# Reading a minibinder interface on a DUF5615 domain

A phenylalanine on a strand near the target's C-terminus offers a binder both an aromatic ring and backbone hydrogen bonds. The target is a DUF5615 domain-containing protein from Uabimicrobium amorphum, and the binder is a 76-residue helical minibinder. All structures and outcomes here come from computation, not measurement, and real binding may differ.

Target: MIQYYFDIHVFGPVYDSLTKLGIDVLRGQDDGKDETADQNLLRRATELKRVLVTADKDFFEIASDFQNRGEYFCGIVYYRPIDITIRNMIEDLQLIAQLSEPEELCNLITFLPIRH

Starting binder: HMTPKELRSRLFQIKVLLRHYKRKLLETRKTRGDDELEKILSMIDDFLNNFDPDTAERRFNKIDRKYKRHMKRINQ

Modelled complex:
């Protein structure tokens, strides 16, 4: 089952609901990474074998840089708050966690929503 | 136009959704295989494993049309 690392901006109800569903989620604020630079946040998530969940589009360039230099990362799930409801985000992250393998997510950006 | 990253992500999304549907079929004890679903999954795997920038959008569009047609049929 995929484990997540949440950027500090991911809404608390998403964290609470996924945790109740048995999905393992660590939040940046609970890991003491409130002010960590974006590339170091991706490395931290990867060190913990977690897929980073973020709305920060700066991660597109960061991921491209990691890919170009061959640096491994466990994966990124990107969303825009305007494109997804809290309920749909919970459901999509649950489906990804339950139905994906790490090798399908690593070194890639996956976009939410998955249901249109 | 979708970028290569967006094409790969959309097909992975479709793959997850088809796995979800397949799991629901098993839970309802409807064990008859869904040959079209398996064909679409195979086409997605081939795309993701053998990416070709010259044909990527056309292959994506073919897969996406089959997926949408199949899901419409199922939901009727």
């Amino acid at each position: 089952m995929i484990q997540y690392y949440f950027d500090i901006h991911v809404f608390g109800p998403v964290y609470d609901s996924l945790t109740k569903l048995g999905i393992d989620v660590l939040r940046g604020q609970d890991d003491g990474k409130d002010e960590t630079a974006d590339q170091n946040l991706l490395r931290r998530a990867t060190e913990l074998k977690r897929v980073l969940v973020t709305a920060d589009k700066d991660f597109f360039e960061i991921a491209s840089d990691f890919q170009n230099r061959g640096e491994y990362f466990c994966g990124i799930v990107y969303y825009r708050p305007i494109d997804i409801t809290i309920r749909n985000m919970i459901e999509d992250l649950q489906l990804i966690a339950q139905l994906s393998e790490p090798e399908e997510l690593c070194n890639l950006i996956t976009f939410l929503p998955i249901r249109h | 136009h979708m970028t290569p990253k967006e094409l790969r992500s959309r097909l992975f999304q479709i793959k997850v959704l088809l796995r979800h549907y397949k799991r629901k079929l098993l839970e309802t004890r409807k064990t008859r295989g869904d040959d079209e679903l398996e064909k679409i999954l195979s086409m997605i795997d081939d795309f993701l494993n053998n990416f070709d920038p010259d044909t990527a959008e056309r292959r994506f569009n073919k897969i996406d049309r089959k997926y949408k047609r199949h899901m419409k049929r199922i939901n009727q």

The binder's first helix runs past that phenylalanine, target F111, and meets both a helical patch (target L95 to L105) and the tail (target P113 to H116). Each mutant is built on the reference, the best design so far, and compared with it. Swaps are always in the binder and carry forward only when a mutant becomes the reference.

## The strand and tail

Problem: Binder K5 grazes the target, while Q13 hydrogen-bonds to the backbone of target F111 and P113 and touches I114. Can K5E+Q13H be regarded as beneficial?

Solution: Yes, it is predicted to be beneficial, and it becomes the reference. E5 meets target I109. H13 keeps the bond to target F111, rests against F111, I114 and H116, and bonds to H116. A ring that also hydrogen-bonds may suit this spot, though either swap could be responsible.

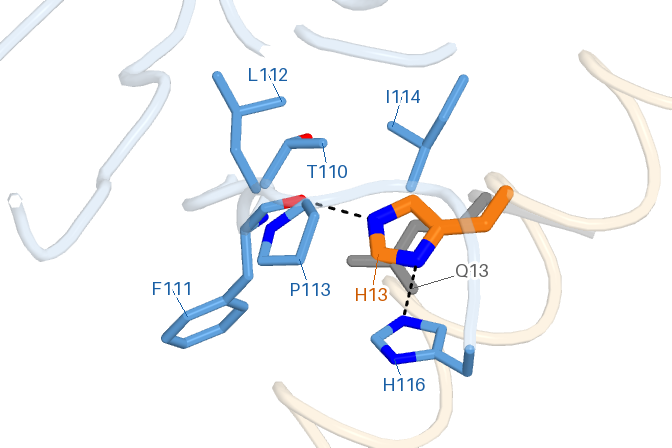
Q13H beside target F111, I114 and H116, with the old side chain gray, the new one orange and target residues blue. Here and below, any dashes link polar atoms that lie close in one sampled model; the text follows the consensus of the predictions, so the two can differ.

Problem: Binder R10 hydrogen-bonds to target H116, and L17 lies against target I114 and R115. With R10Y+L17Y, is binding tightened or loosened?

Solution: Greatly loosened, by the look of the prediction. Y17 reaches target D92, L95 and I114, but Y10 finds no partner and binder H13 loses its bond to target H116. The hold on the tail may have weakened.

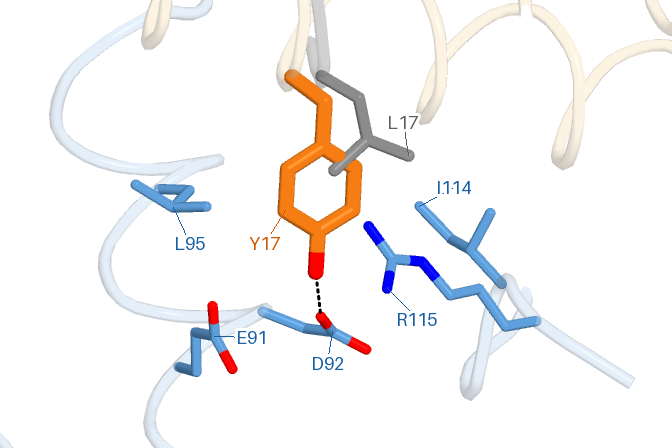
L17Y near target D92, L95 and I114.

Problem: Binder H13 bonds to target F111 and H116, and L17 touches target I114 and R115. Is H13F+L17A a good idea or a bad one?

Solution: A bad idea; predicted binding drops sharply. F13 touches target I114 and R115 without hydrogen bonding, A17 reaches nothing, and binder E6 and S9 lose target F111. Both strand and tail seem less well held.

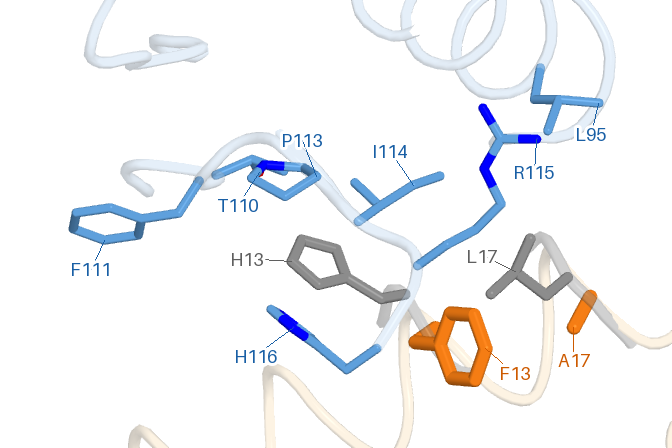
H13F+L17A near target F111, I114 and R115.

Problem: Binder L17 sits on the tail, while R19 touches target L99, bonds to its backbone and forms a salt bridge with target E104. Is L17Y+R19K a tighter or looser binder than the reference?

Solution: Far looser, as modelled. K19 keeps the arginine's interactions, but Y17 trades target I114 and R115 for H116, which binder R10 loses. Tyrosine may be too bulky here.

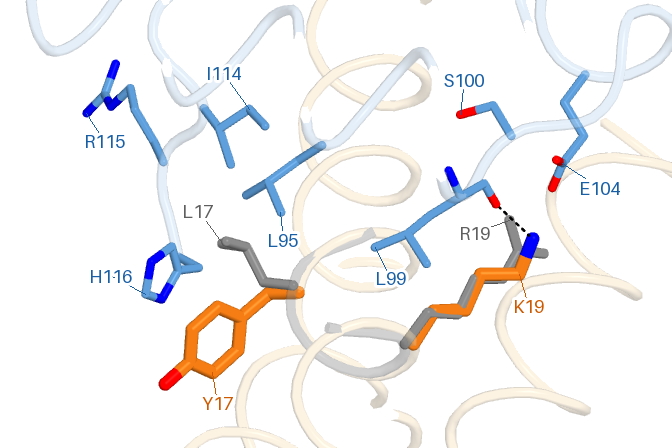
L17Y+R19K with target L99, E104 and H116.

## The helical patch and its surroundings

Problem: Binder E5 touches target I109, and F12 nestles among target I96, S100, E104, L105 and T110. Does E5S+F12M leave affinity intact?

Solution: Yes, predicted affinity is about intact, and the reference stays. S5 only brushes the strand, and M12 keeps just target S100 and E104. Flexible, nonpolar methionine may fill enough of the hollow.

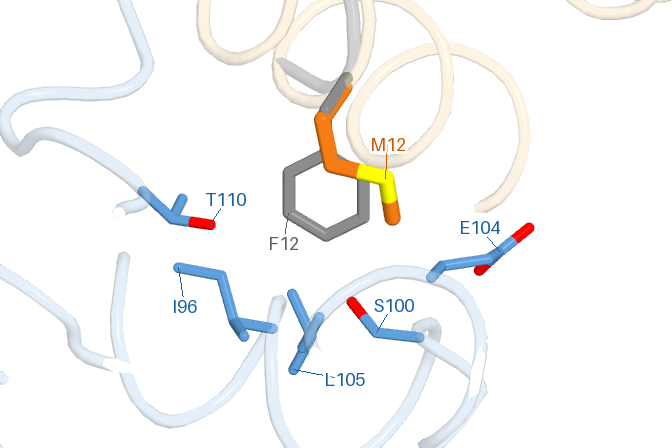
F12M among target I96, S100, E104, L105 and T110.

Problem: Binder E5 meets target I109, and L17 meets target I114 and R115. If the reference acquired E5L+L17Y, which way would binding move?

Solution: Downward, the model suggests. L5 touches target F60, I109 and F111, and Y17 touches target L95, I114 and H116, but binder R10 loses its bond to H116. Extra nonpolar contact may not make up for a disturbed tail.

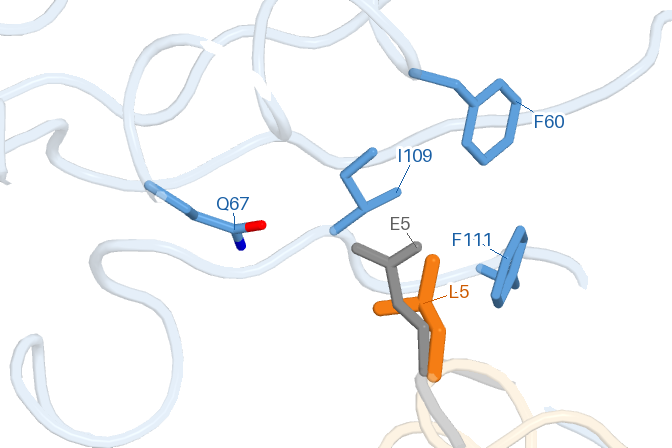
E5L near target F60, I109 and F111.

Problem: Binder T55, in the third helix, has no lasting target contact. Can T55D be regarded as beneficial?

Solution: No, it is predicted to be inconsequential. D55 also stays clear of the target, so its charge presumably matters little.

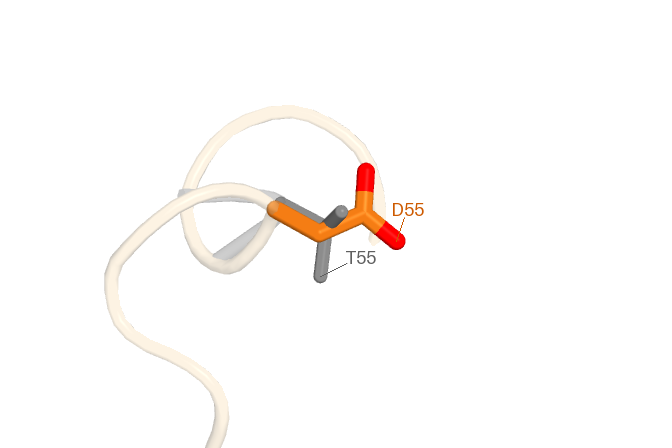
T55D, with no target residue close enough to draw.

Problem: Binder F12 fills its hollow, while R23 hydrogen-bonds to target Q98 and touches L99. With F12W+R23M, is binding tightened or loosened?

Solution: Much loosened, going by the model. W12 keeps the old neighbors except target E104, while M23 loses the bond and only skims target L99. The larger ring, the missing polar group or both could be costly.

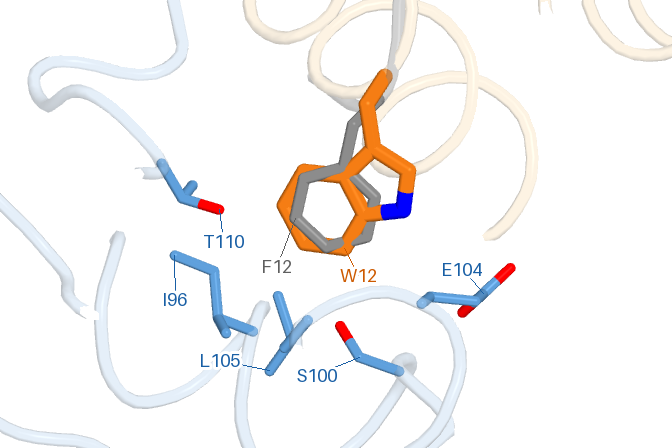
F12W among target I96, S100, L105 and T110.

Problem: Binder L17 touches target I114 and R115, and H20 covers target L95 and L99. L17Y+H20Q: good idea or bad?

Solution: Bad; computed affinity falls steeply. Y17 meets only target H116 and Q20 only target L95, while binder R10 and H13 lose their bonds to H116. Suspicion grows around L17Y, although it is never tested alone.

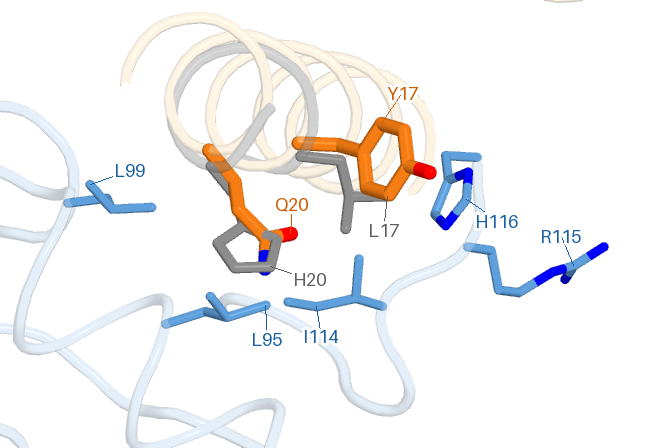
L17Y+H20Q near target L95, L99 and H116.

## The second helix and the main binding face

Problem: Binder L37, in the second helix, makes no steady contact with the target. Is L37M tighter or looser than the reference?

Solution: Tighter in the prediction, and it becomes the reference. M37 does not touch the target either. Binder R8 gains target L108, and R10 moves its bond from target H116 to the I114 backbone. Binder H13 loses its bond to target H116, and K15 its salt bridge with target E104. The effect seems indirect, and the contacts do not explain it.

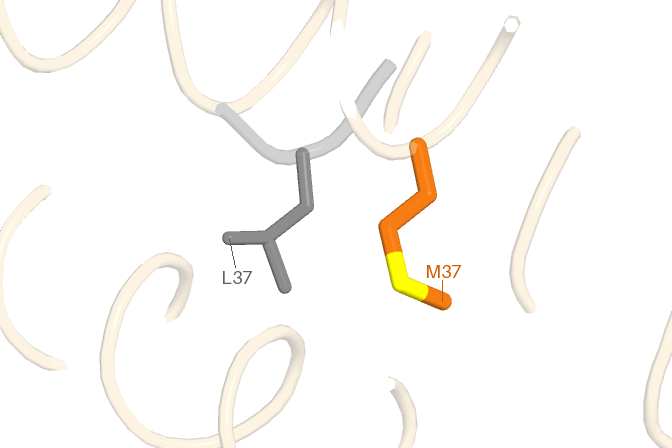
L37M, with the old binder laid onto the new pose and no target residue close enough to draw.

Problem: Binder E6 touches target F111, and L17 touches target I114 and R115. Does E6K+L17N leave affinity intact?

Solution: No, predicted affinity drops heavily. K6 still meets target F111, and N17 bonds to target H116 and the R115 backbone. Binder R10 now crowds the like-charged target R115. New hydrogen bonds may be a poor trade for leucine's nonpolar contact, though the charge reversal could also contribute.

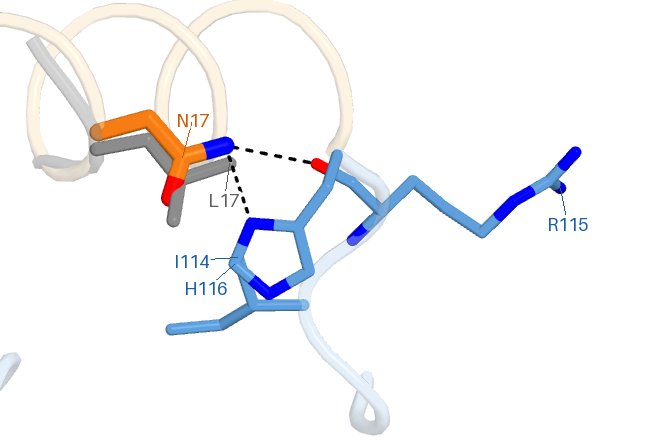
L17N beside target I114, R115 and H116.

Problem: Binder E6 touches target F111, while H13 bonds to that residue's backbone and touches target I114. If the reference acquired E6M+H13V, where would binding go?

Solution: Probably nowhere; the prediction stays about flat. M6 leaves the target, V13 keeps only target I114, and binder S9 moves its backbone bond from target F111 to I109. The histidine's bond appears dispensable in this setting.

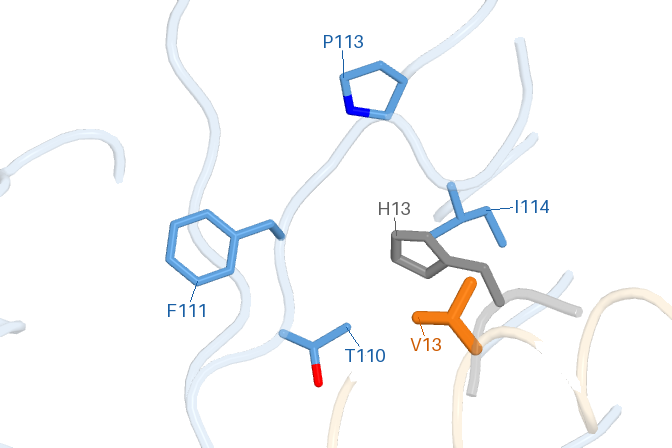
H13V near target F111 and I114.

Problem: Binder K15 grazes target E104, and H20 covers target L95 and L99. Can K15H+H20M be regarded as beneficial?

Solution: No, it is modelled as detrimental. H15 has no partner, and M20 keeps only target L95. Less cover for target L99, or less positive charge near E104, may be the reason.

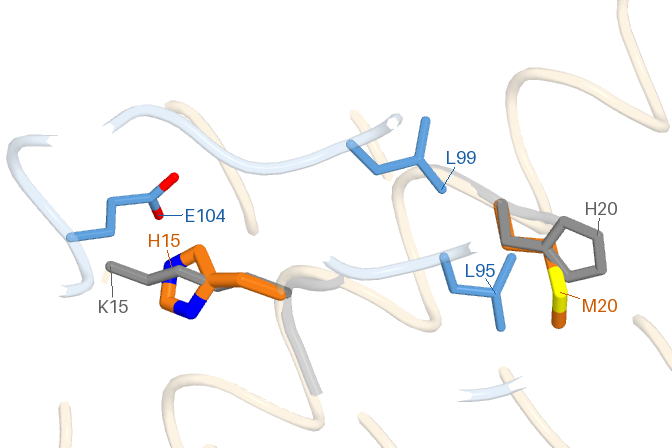
K15H+H20M near target L95, L99 and E104.

Problem: Binder R10 bonds to the backbone of target I114, and F12 occupies its hollow. With R10M+F12G, is binding tightened or loosened?

Solution: Loosened, the model indicates. Neither new residue holds the target, although binder K15 regains its salt bridge with target E104. Glycine empties the hollow and tends to destabilize helices, while methionine cannot replace arginine's hydrogen bond; either could matter.

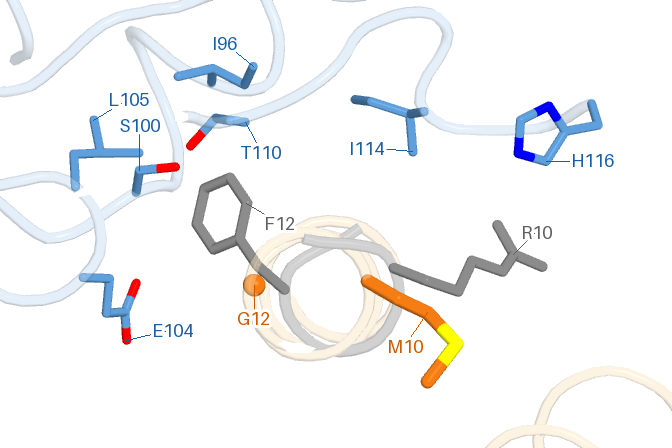
R10M+F12G near target I96, L105, T110 and I114.

## The strand edge

Problem: Binder R8 rests against target L108. Is R8Q a good idea or a bad one?

Solution: Neither, really; predicted binding holds steady. Q8 also rests on target L108, suggesting that this contact needs no charge.

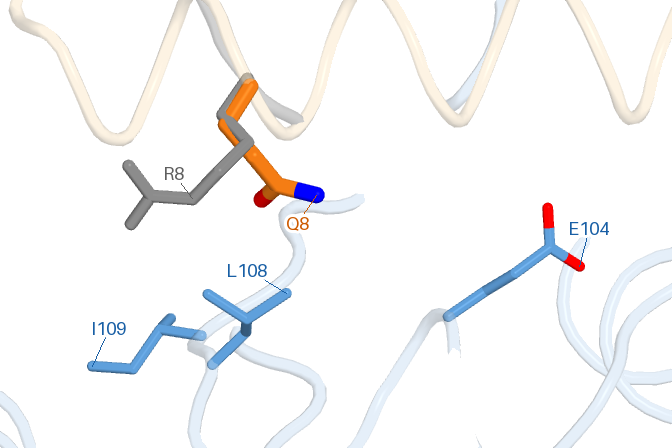
R8Q beside target L108.

Problem: Binder E5 brushes target F60 and F111, while R19 engages target L99 and E104. Is E5Y+R19K tighter or looser than the reference?

Solution: Looser, as computed. Y5 bonds to target Q67 and touches I109 and F111, and K19 keeps the old interactions. Binder R10 loses its bond to target I114, but the contacts offer no clear explanation.

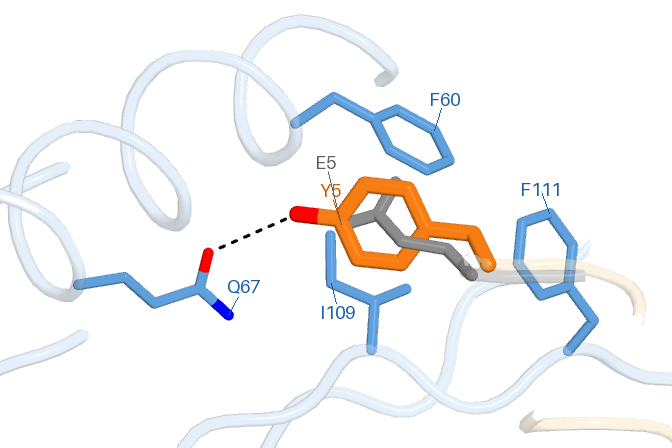
E5Y near target Q67, I109 and F111.

Problem: Binder R8 leans on target L108. Does R8K leave affinity intact?

Solution: Yes, expected affinity is essentially intact. K8 scarcely reaches target L108, so this contact probably contributes little.

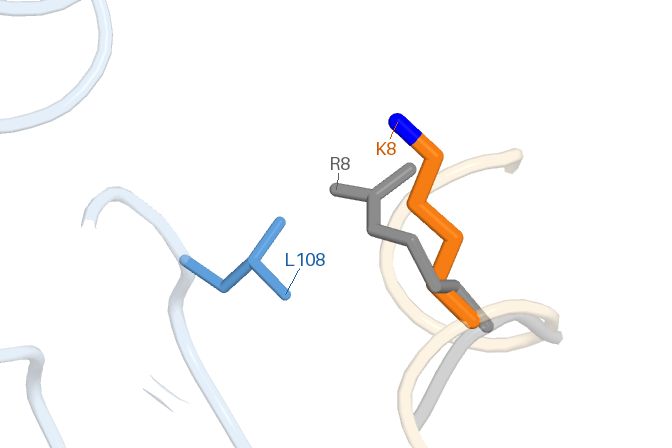
R8K beside target L108.

## The supporting scaffold

Problem: Binder T28, in the first helix, and D64, in the third, have no lasting target contacts. If the reference acquired T28I+D64Q, which way would binding move?

Solution: Upward, by prediction, and this mutant becomes the reference. I28 stays off the target, and Q64 grazes target H116. Binder R10 moves its backbone bond from target I114 to R115 despite their like charges, and binder L17 loses R115. The tail may settle more favorably, but neither swap can be credited alone.

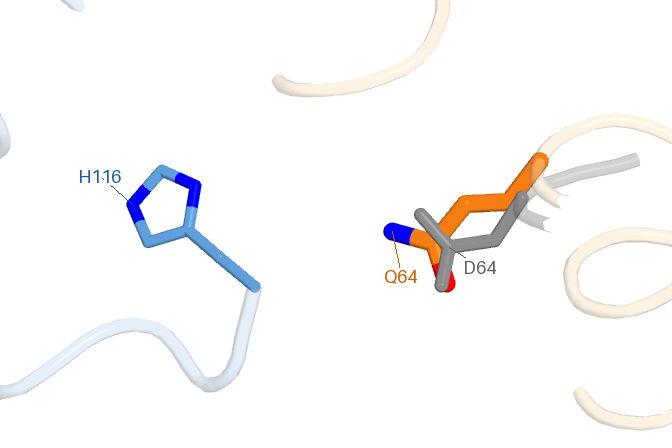
D64Q near target H116.

Problem: Binder Q64 only brushes target H116. Can Q64G be regarded as beneficial?

Solution: No, it is inconsequential in the model, and the reference stays. G64 makes no contact, while binder K68 bonds to the backbone of target H116. The glutamine itself seems unnecessary.

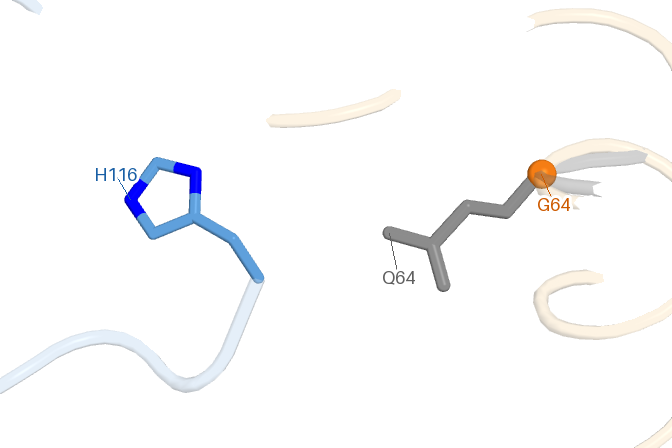
Q64G near target H116.

## What this target wants

The best design carries K5E+Q13H+T28I+L37M+D64Q and is predicted to bind far better than the start.

Final binder: HMTPEELRSRLFHIKVLLRHYKRKLLEIRKTRGDDEMEKILSMIDDFLNNFDPDTAERRFNKIQRKYKRHMKRINQ

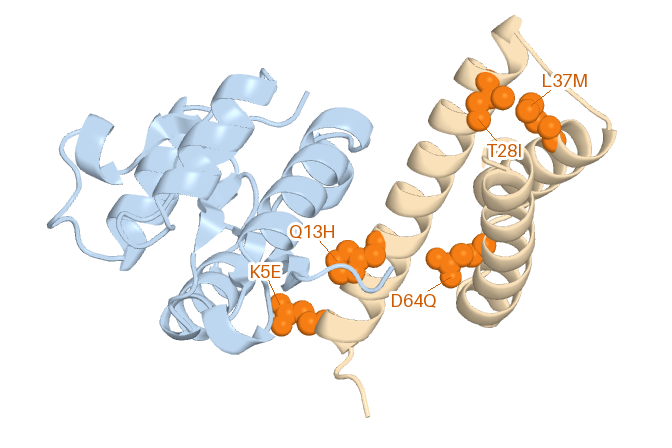
The final complex, with the target pale blue, the binder pale orange and side chains that differ from the start as orange spheres.

The predictions favor one helix spanning the strand, helical patch and tail. Binder position 12 suits a nonpolar side chain beside target I96, L105 and T110: phenylalanine or methionine, whereas mutants containing glycine or tryptophan fare worse. Position 17 favors leucine against target I114. Every mutant with tyrosine, alanine or asparagine there loses ground, though each carries a second swap.

Along the strand, binder S9 and H13 hydrogen-bond to the backbone of target F111, although valine at 13 is tolerated alongside E6M. On the helical patch, the models favor keeping binder V16 and H20 over target L95 and L99, with long polar R19 and R23 reaching target E104 and Q98. At the tail, binder R10 bonds to the backbone of target R115, whose charge pairs with binder E57.

Binder positions 8 and 55 accept the swaps tried, and 64 accepts glycine in place of glutamine. The predictions discourage emptying the hollow, replacing L17, or adding bulk just to gain contacts. They also favor exploring the scaffold, where swaps with little or no target contact can improve modelled binding.